# An antibody Fv against ribosomal protein L29

The starting design was an antibody Fv seated on a largely helical surface of the 50S ribosomal protein L29 from Enterococcus.

Target sequence: MSYTPKQEILIRELATEKIQDLQHLLHDKRGSLSDRQRETSNRDLKDYQELLYQNRLNLYTEKR

Starting design: VH: EVQLVQSGAEVKKPGESLKISCKGSGYTFTSVLLGWVRQMPGKGLEWMGYINPKNSKTRYSEKFKVQVTISADKSISTAYLQWSSLKASDTAMYYCARDNPDIFSPGTLAVWGQGTLVTVSS VL: DIVMTQTPLSLSVTPGQPASISCRSSQSVLDSEGLNWLHWYLQKPGQSPQLLIYEGSNRFSGVPDRFSGSGSGTDFTLKISRVEAEDVGVYYCMQSLQVPATFGQGTKVEIK

Co-folded model of the target and the binder:
């Protein structure tokens, strides 16, 4: 399945925003998180980072 | 801590085969590209190629395409650089390096191994 | 292949003074979304290269703020606002937009 170029841009923007939110939560508000919340947030962060990285890889370097 | 640990220095003769390794730890090995870079004595850095450990897809600089094979064993988080027949001109330092997932331009080579010195002489 | 050309190839700097290194690419390294796939590395004597600046202007984790990158497209500059003894080594620019990725020739920075 492929998204339109406009949809790909939106996906990257949403992923970027979510990554920034998670980084803020994990670095600036760490003390307000339970152990479970920290673990879940770290997993989510890695998942969004991988999504964005793979999206760009597919568009730029892997096609060449 | 994230690390790339390379196999030890090699002293070989022309015509011999060689496979050097780069073991990743502290990150998901299949999540990012891993590249190889050559540095001949006293010279600059030369990009050799990469592997995507998720699917084993490789891309090579045309200069190295016939001369080396890049591979990986994801079950042990290890990438390899391999020659079937070494030449004296292969004498160099060889680095592995991987991308970082928070850098969104693939191929950035953010984290580097310590290098493997390969000396090929008769 | 995109050719990366660095100037100068050698630079001798008095401690505490600024340094500036230029990198020019034979083709634009700016993608259609406005991202420059241009990165700067330092190789200190006897060490592996380390990433300093990624995507033209972003400092990598742990890199002092005396390092800054600027430029876009084909012309890029790395600046060190106040050179310290630990900054000696060879600086490389590299583009990763096109395969093969390509490095500049390197700029050797020494302390006078």

Binder residues carry H: or L: for the heavy or light chain, target residues have no prefix, and numbering is sequential along each chain. All structures and binding changes came from a model's prediction for each variant, and none was measured.

H:Val32, H:Leu33, H:Asp99 and H:Pro106 gathered around the target's Tyr53. In the light chain, L:Trp37 lay against Tyr60, while L:Asp31 and L:Glu33 formed salt bridges with Arg56.

## Round 1: H:Asn52

The first substitution was histidine in place of H:Asn52, a CDR-H2 residue hydrogen-bonded to Glu62. Computed binding went up sharply, and this variant became the current lead.

Histidine traded that bond for packing against Leu57 and Thr61. H:Leu33 and H:Tyr50 now rested on Tyr60, L:Asp31 no longer did, and H:Arg59 bonded to the Lys63 backbone. The gain may have reflected this wider resettling more than the histidine ring itself.

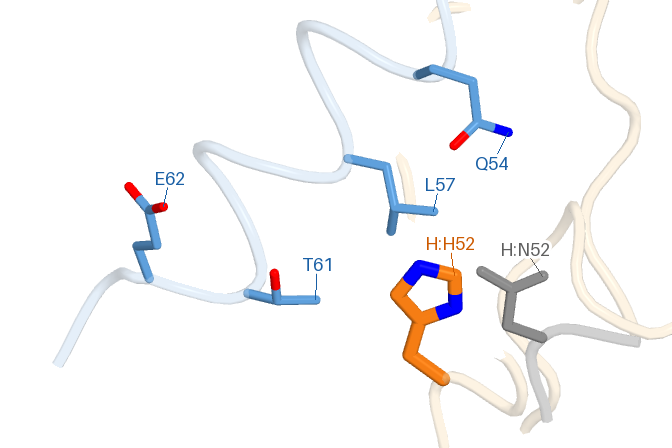
Histidine (orange) in place of H:Asn52 (gray), with target residues Gln54, Leu57, Thr61 and Glu62 in blue. These views use one predicted model apiece and draw its polar contacts as dashes; the description keeps to bonds found in a majority of the models.

## Round 2: H:His52 and H:Phe104

Tyrosine in place of H:His52 was paired with valine in place of H:Phe104, in CDR-H3. The histidine had touched Leu57 and Thr61, the phenylalanine Gln49 and Leu52. Computed binding went down, and neither was kept.

Tyrosine bonded to Gln54 but left Thr61, while valine retained the packing and added a backbone bond to Arg56. H:Ser31, H:Leu33 and H:Arg59 all lost contacts, perhaps displaced by the larger ring, although either substitution could have been responsible.

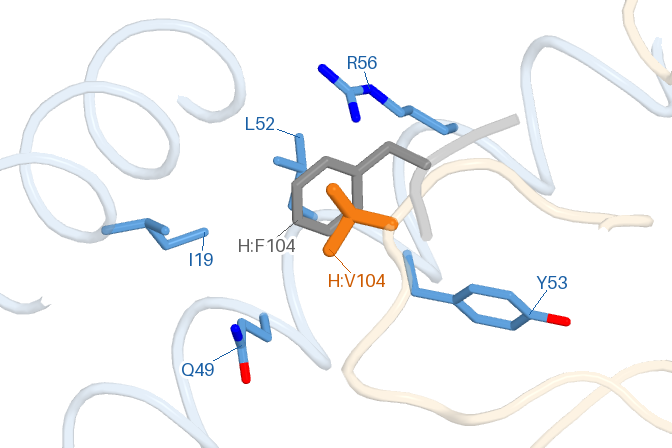
Valine in place of H:Phe104, with target residues Gln49, Leu52 and Arg56.

## Round 3: H:Asp102 and H:Pro106

CDR-H3 received tyrosine in place of H:Asp102, which touched Gln49, and valine in place of H:Pro106, which lay among Tyr53, Arg56, Leu57 and Tyr60. Computed binding went up, so both entered the current lead.

Tyrosine spread across Lys46, Gln49 and Glu50, and valine kept proline's partners. The L:Ser96 backbone gained a hydrogen bond to Tyr60, while H:Pro101 left Glu50. Broader packing, removal of a negative charge near Glu50 or a freer loop backbone could each have helped.

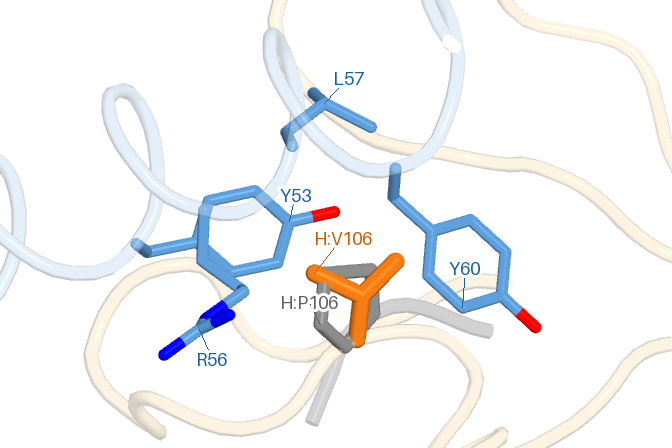
Valine in place of H:Pro106, with target residues Tyr53, Arg56, Leu57 and Tyr60.

## Round 4: H:Leu33 and H:Phe104

This round combined glutamate in place of H:Leu33, in CDR-H1, with tyrosine in place of H:Phe104. Leucine had contacted Leu57 and Tyr60, its backbone bonding to Tyr53; phenylalanine had contacted Leu52 and Arg56. Computed binding went down steeply, and the pair was dropped.

No reliable pose emerged. Burying a carboxylate against nonpolar surface was a plausible cause, but the substitutions were not separated.

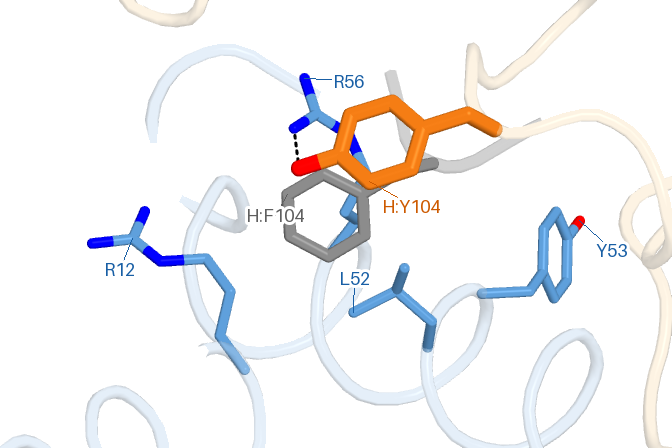
Tyrosine in place of H:Phe104, with target residues Arg12, Leu52, Tyr53 and Arg56.

## Round 5: H:Val32 and H:Val106

Glycine in place of H:Val32 came with proline in place of H:Val106. Both valines had touched Tyr53, the latter also Arg56, Leu57 and Tyr60. The current lead stood, as computed binding went far down.

Glycine only grazed Tyr53, and proline missed Tyr60. L:Ser96 and L:Val99 also lost Tyr60, and H:His52 lost Thr61. A looser hold on both target tyrosines probably contributed, with each substitution's share unknown.

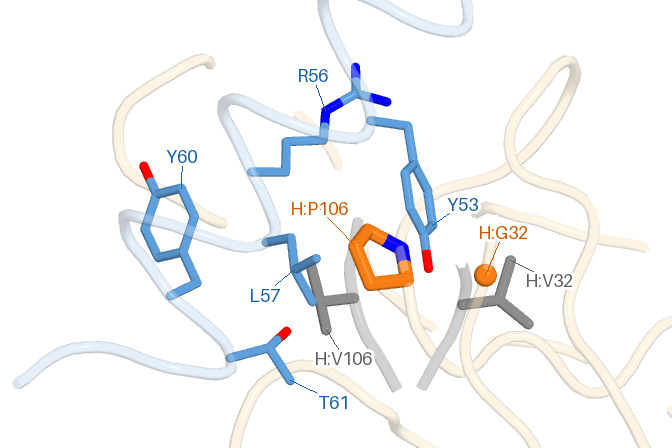
Glycine in place of H:Val32 and proline in place of H:Val106, with target residues Tyr53, Arg56, Leu57, Tyr60 and Thr61.

## Round 6: H:Asn100

Methionine was tried in place of H:Asn100, a CDR-H3 residue that merely brushed Tyr53. Computed binding went down, and asparagine stayed.

Methionine's contact was equally marginal, so the contacts did not explain the loss.

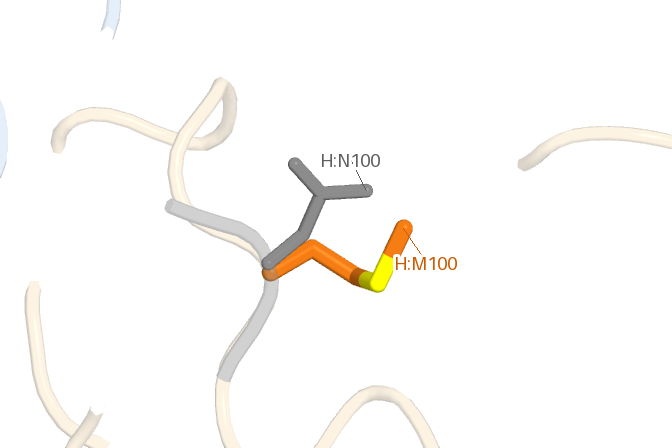
Methionine in place of H:Asn100, with no target residue close enough to show.

## Round 7: H:Tyr50

Next came arginine in place of H:Tyr50, whose ring lay against Tyr60 and Thr61 from CDR-H2. This sent computed binding down, and tyrosine was retained.

Arginine scarcely reached either residue, and the bond from L:Ser96 to Tyr60 disappeared. A flexible, charged side chain apparently could not replace the ring's broad packing surface.

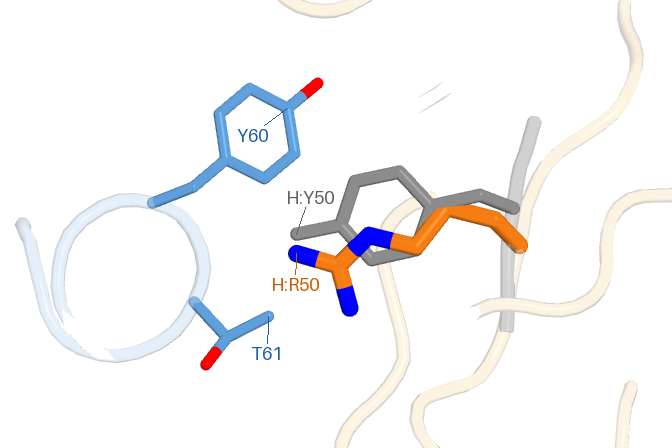
Arginine in place of H:Tyr50, with target residues Tyr60 and Thr61.

## Round 8: H:Ser31

CDR-H1 received isoleucine in place of H:Ser31, whose backbone bonded to Gln54. Computed binding held about level, leaving the current lead unchanged.

The bond persisted. Because it used the main chain, the side chain probably mattered little.

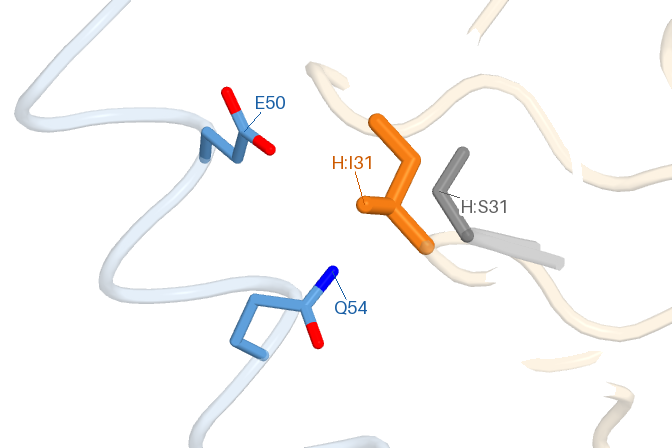
Isoleucine in place of H:Ser31, with target residues Glu50 and Gln54.

## Round 9: H:Leu33

Tryptophan was put in place of H:Leu33, which sat against Leu57 and Tyr60 and bonded to Tyr53 through its backbone. Computed binding went down by a wide margin, and leucine remained.

The pose was too uncertain to assign contacts. The bulky indole may not have fitted the available space.

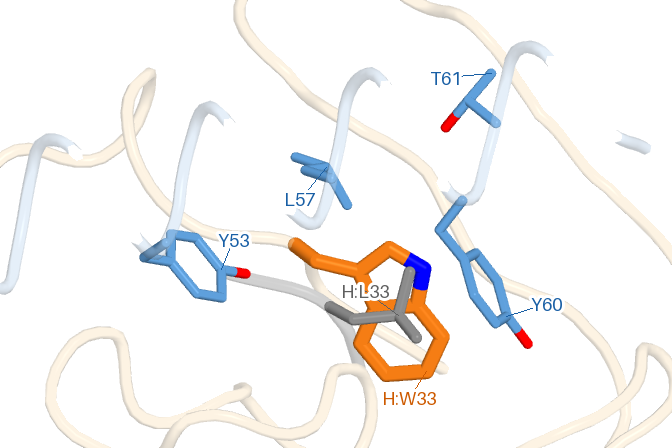
Tryptophan in place of H:Leu33, with target residues Tyr53, Leu57, Tyr60 and Thr61.

## Round 10: H:Leu33

At the same site beside Tyr53, Leu57 and Tyr60, phenylalanine was tried in place of H:Leu33. Leucine was kept, since computed binding went down.

Phenylalanine preserved the contacts, which therefore did not explain the decline. Together with the tryptophan result, this suggested a site better shaped for leucine than for aromatic rings.

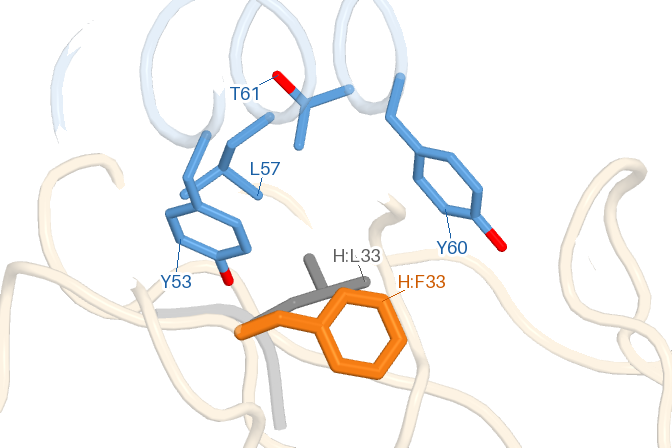
Phenylalanine in place of H:Leu33, with target residues Tyr53, Leu57, Tyr60 and Thr61.

## Round 11: H:His52

Asparagine returned in place of H:His52, which rested on Leu57 and Thr61. Computed binding hardly moved, and histidine stayed.

Asparagine now packed against both residues and hydrogen-bonded to Thr61, while H:Lys54 bonded to Asn58. Histidine's large advantage in round 1 thus seemed to depend on context; the altered CDR-H3 may have supported this seating without it.

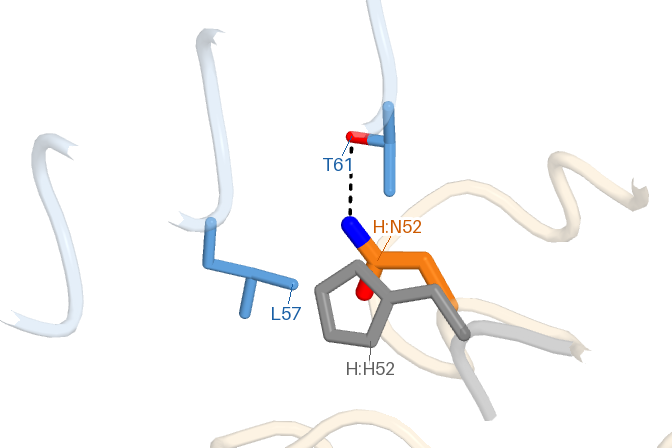
Asparagine in place of H:His52, with target residues Leu57 and Thr61.

## Round 12: L:Val99

CDR-L3 took proline in place of L:Val99, a packing partner of Tyr60. Computed binding was essentially unchanged, and valine was retained.

Proline also met Tyr60, suggesting that either compact nonpolar residue could serve.

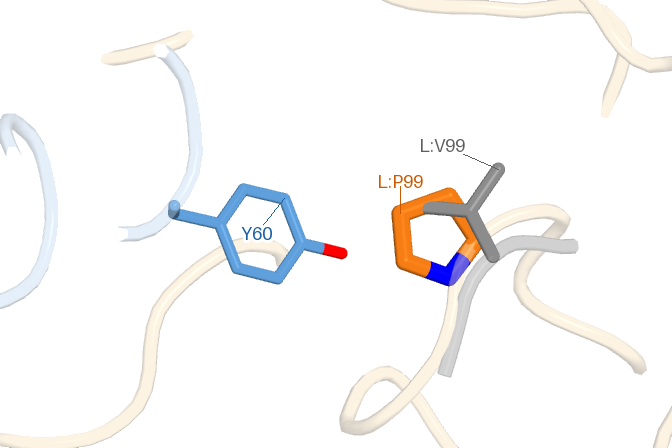
Proline in place of L:Val99, with target residue Tyr60.

## Round 13: H:His52

Leucine was tested in place of H:His52, the partner of Leu57 and Thr61. With computed binding about the same, the current lead stood.

Leucine kept both contacts, although H:Val32 lost Tyr53. Moderate size appeared to matter more here than polarity.

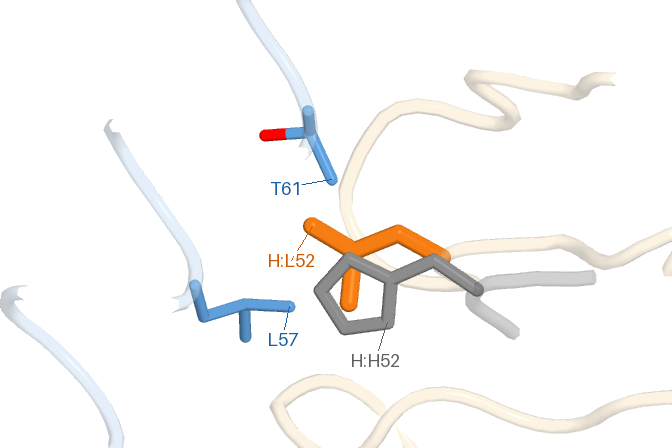
Leucine in place of H:His52, with target residues Leu57 and Thr61.

## Round 14: H:Phe104

Glutamine was put in place of H:Phe104, which lay against Leu52 and Arg56. Computed binding went up, making this variant the current lead.

Glutamine preserved the packing and added a hydrogen bond to Arg56. Its methylene groups and polar amide probably suited a site shared by leucine and charged arginine better than a wholly nonpolar ring did.

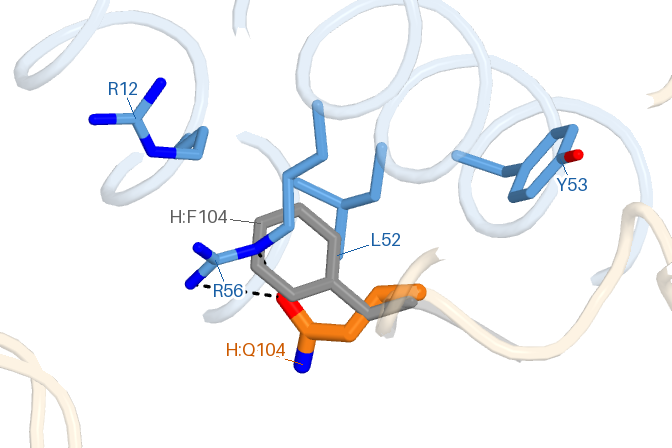
Glutamine in place of H:Phe104, with target residues Arg12, Leu52, Tyr53 and Arg56.

## Round 15: H:Tyr102

Isoleucine was tried in place of H:Tyr102, which spanned Lys46, Gln49 and Glu50. Computed binding went down, and tyrosine stayed.

Isoleucine reached only Gln49, implying that tyrosine's reach along the helix was useful.

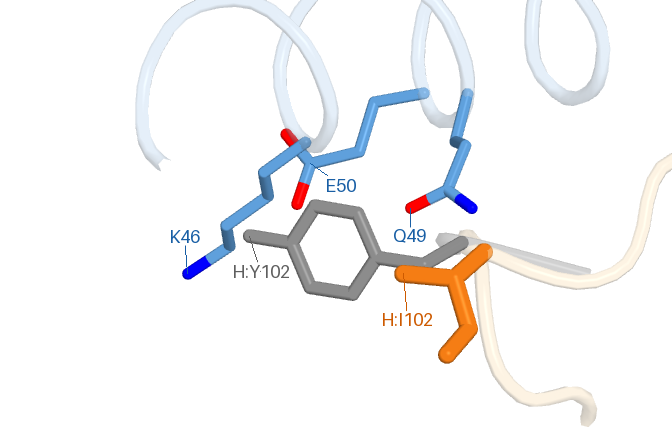
Isoleucine in place of H:Tyr102, with target residues Lys46, Gln49 and Glu50.

## The final design

The best design came from round 14 and carried H:His52, H:Tyr102, H:Gln104 and H:Val106. Its computed binding stood far above that of the start, and its interface was confidently predicted.

Final design: VH: EVQLVQSGAEVKKPGESLKISCKGSGYTFTSVLLGWVRQMPGKGLEWMGYIHPKNSKTRYSEKFKVQVTISADKSISTAYLQWSSLKASDTAMYYCARDNPYIQSVGTLAVWGQGTLVTVSS VL: DIVMTQTPLSLSVTPGQPASISCRSSQSVLDSEGLNWLHWYLQKPGQSPQLLIYEGSNRFSGVPDRFSGSGSGTDFTLKISRVEAEDVGVYYCMQSLQVPATFGQGTKVEIK

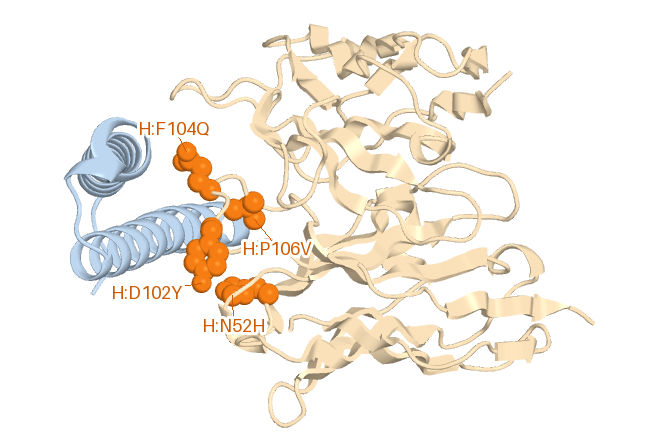
The final complex, with the target pale blue, the binder pale orange and side chains differing from the start as orange spheres.

## What the target wants from a binder

The predictions favored close packing around the helical patch of Tyr53, Arg56, Leu57 and Tyr60. That meant leucine at H:33, an aromatic ring at H:50, and compact nonpolar residues at H:32, H:106 and L:99, although the evidence for H:32 and H:106 came from paired substitutions. Beside this core, they favored a broad tyrosine at H:102 and a glutamine at H:104 that both packed and hydrogen-bonded. H:Asp99 bonded to Tyr53, and acidic L:Asp31 and L:Glu33 paired with Arg56, but these were never varied.

H:31 tolerated isoleucine, and H:52 accepted histidine, asparagine or leucine once CDR-H3 had changed. The predictions argued against aromatic bulk, and possibly charge, at H:33, as well as arginine at H:50, methionine at H:100, isoleucine at H:102, and glycine at H:32 combined with proline at H:106.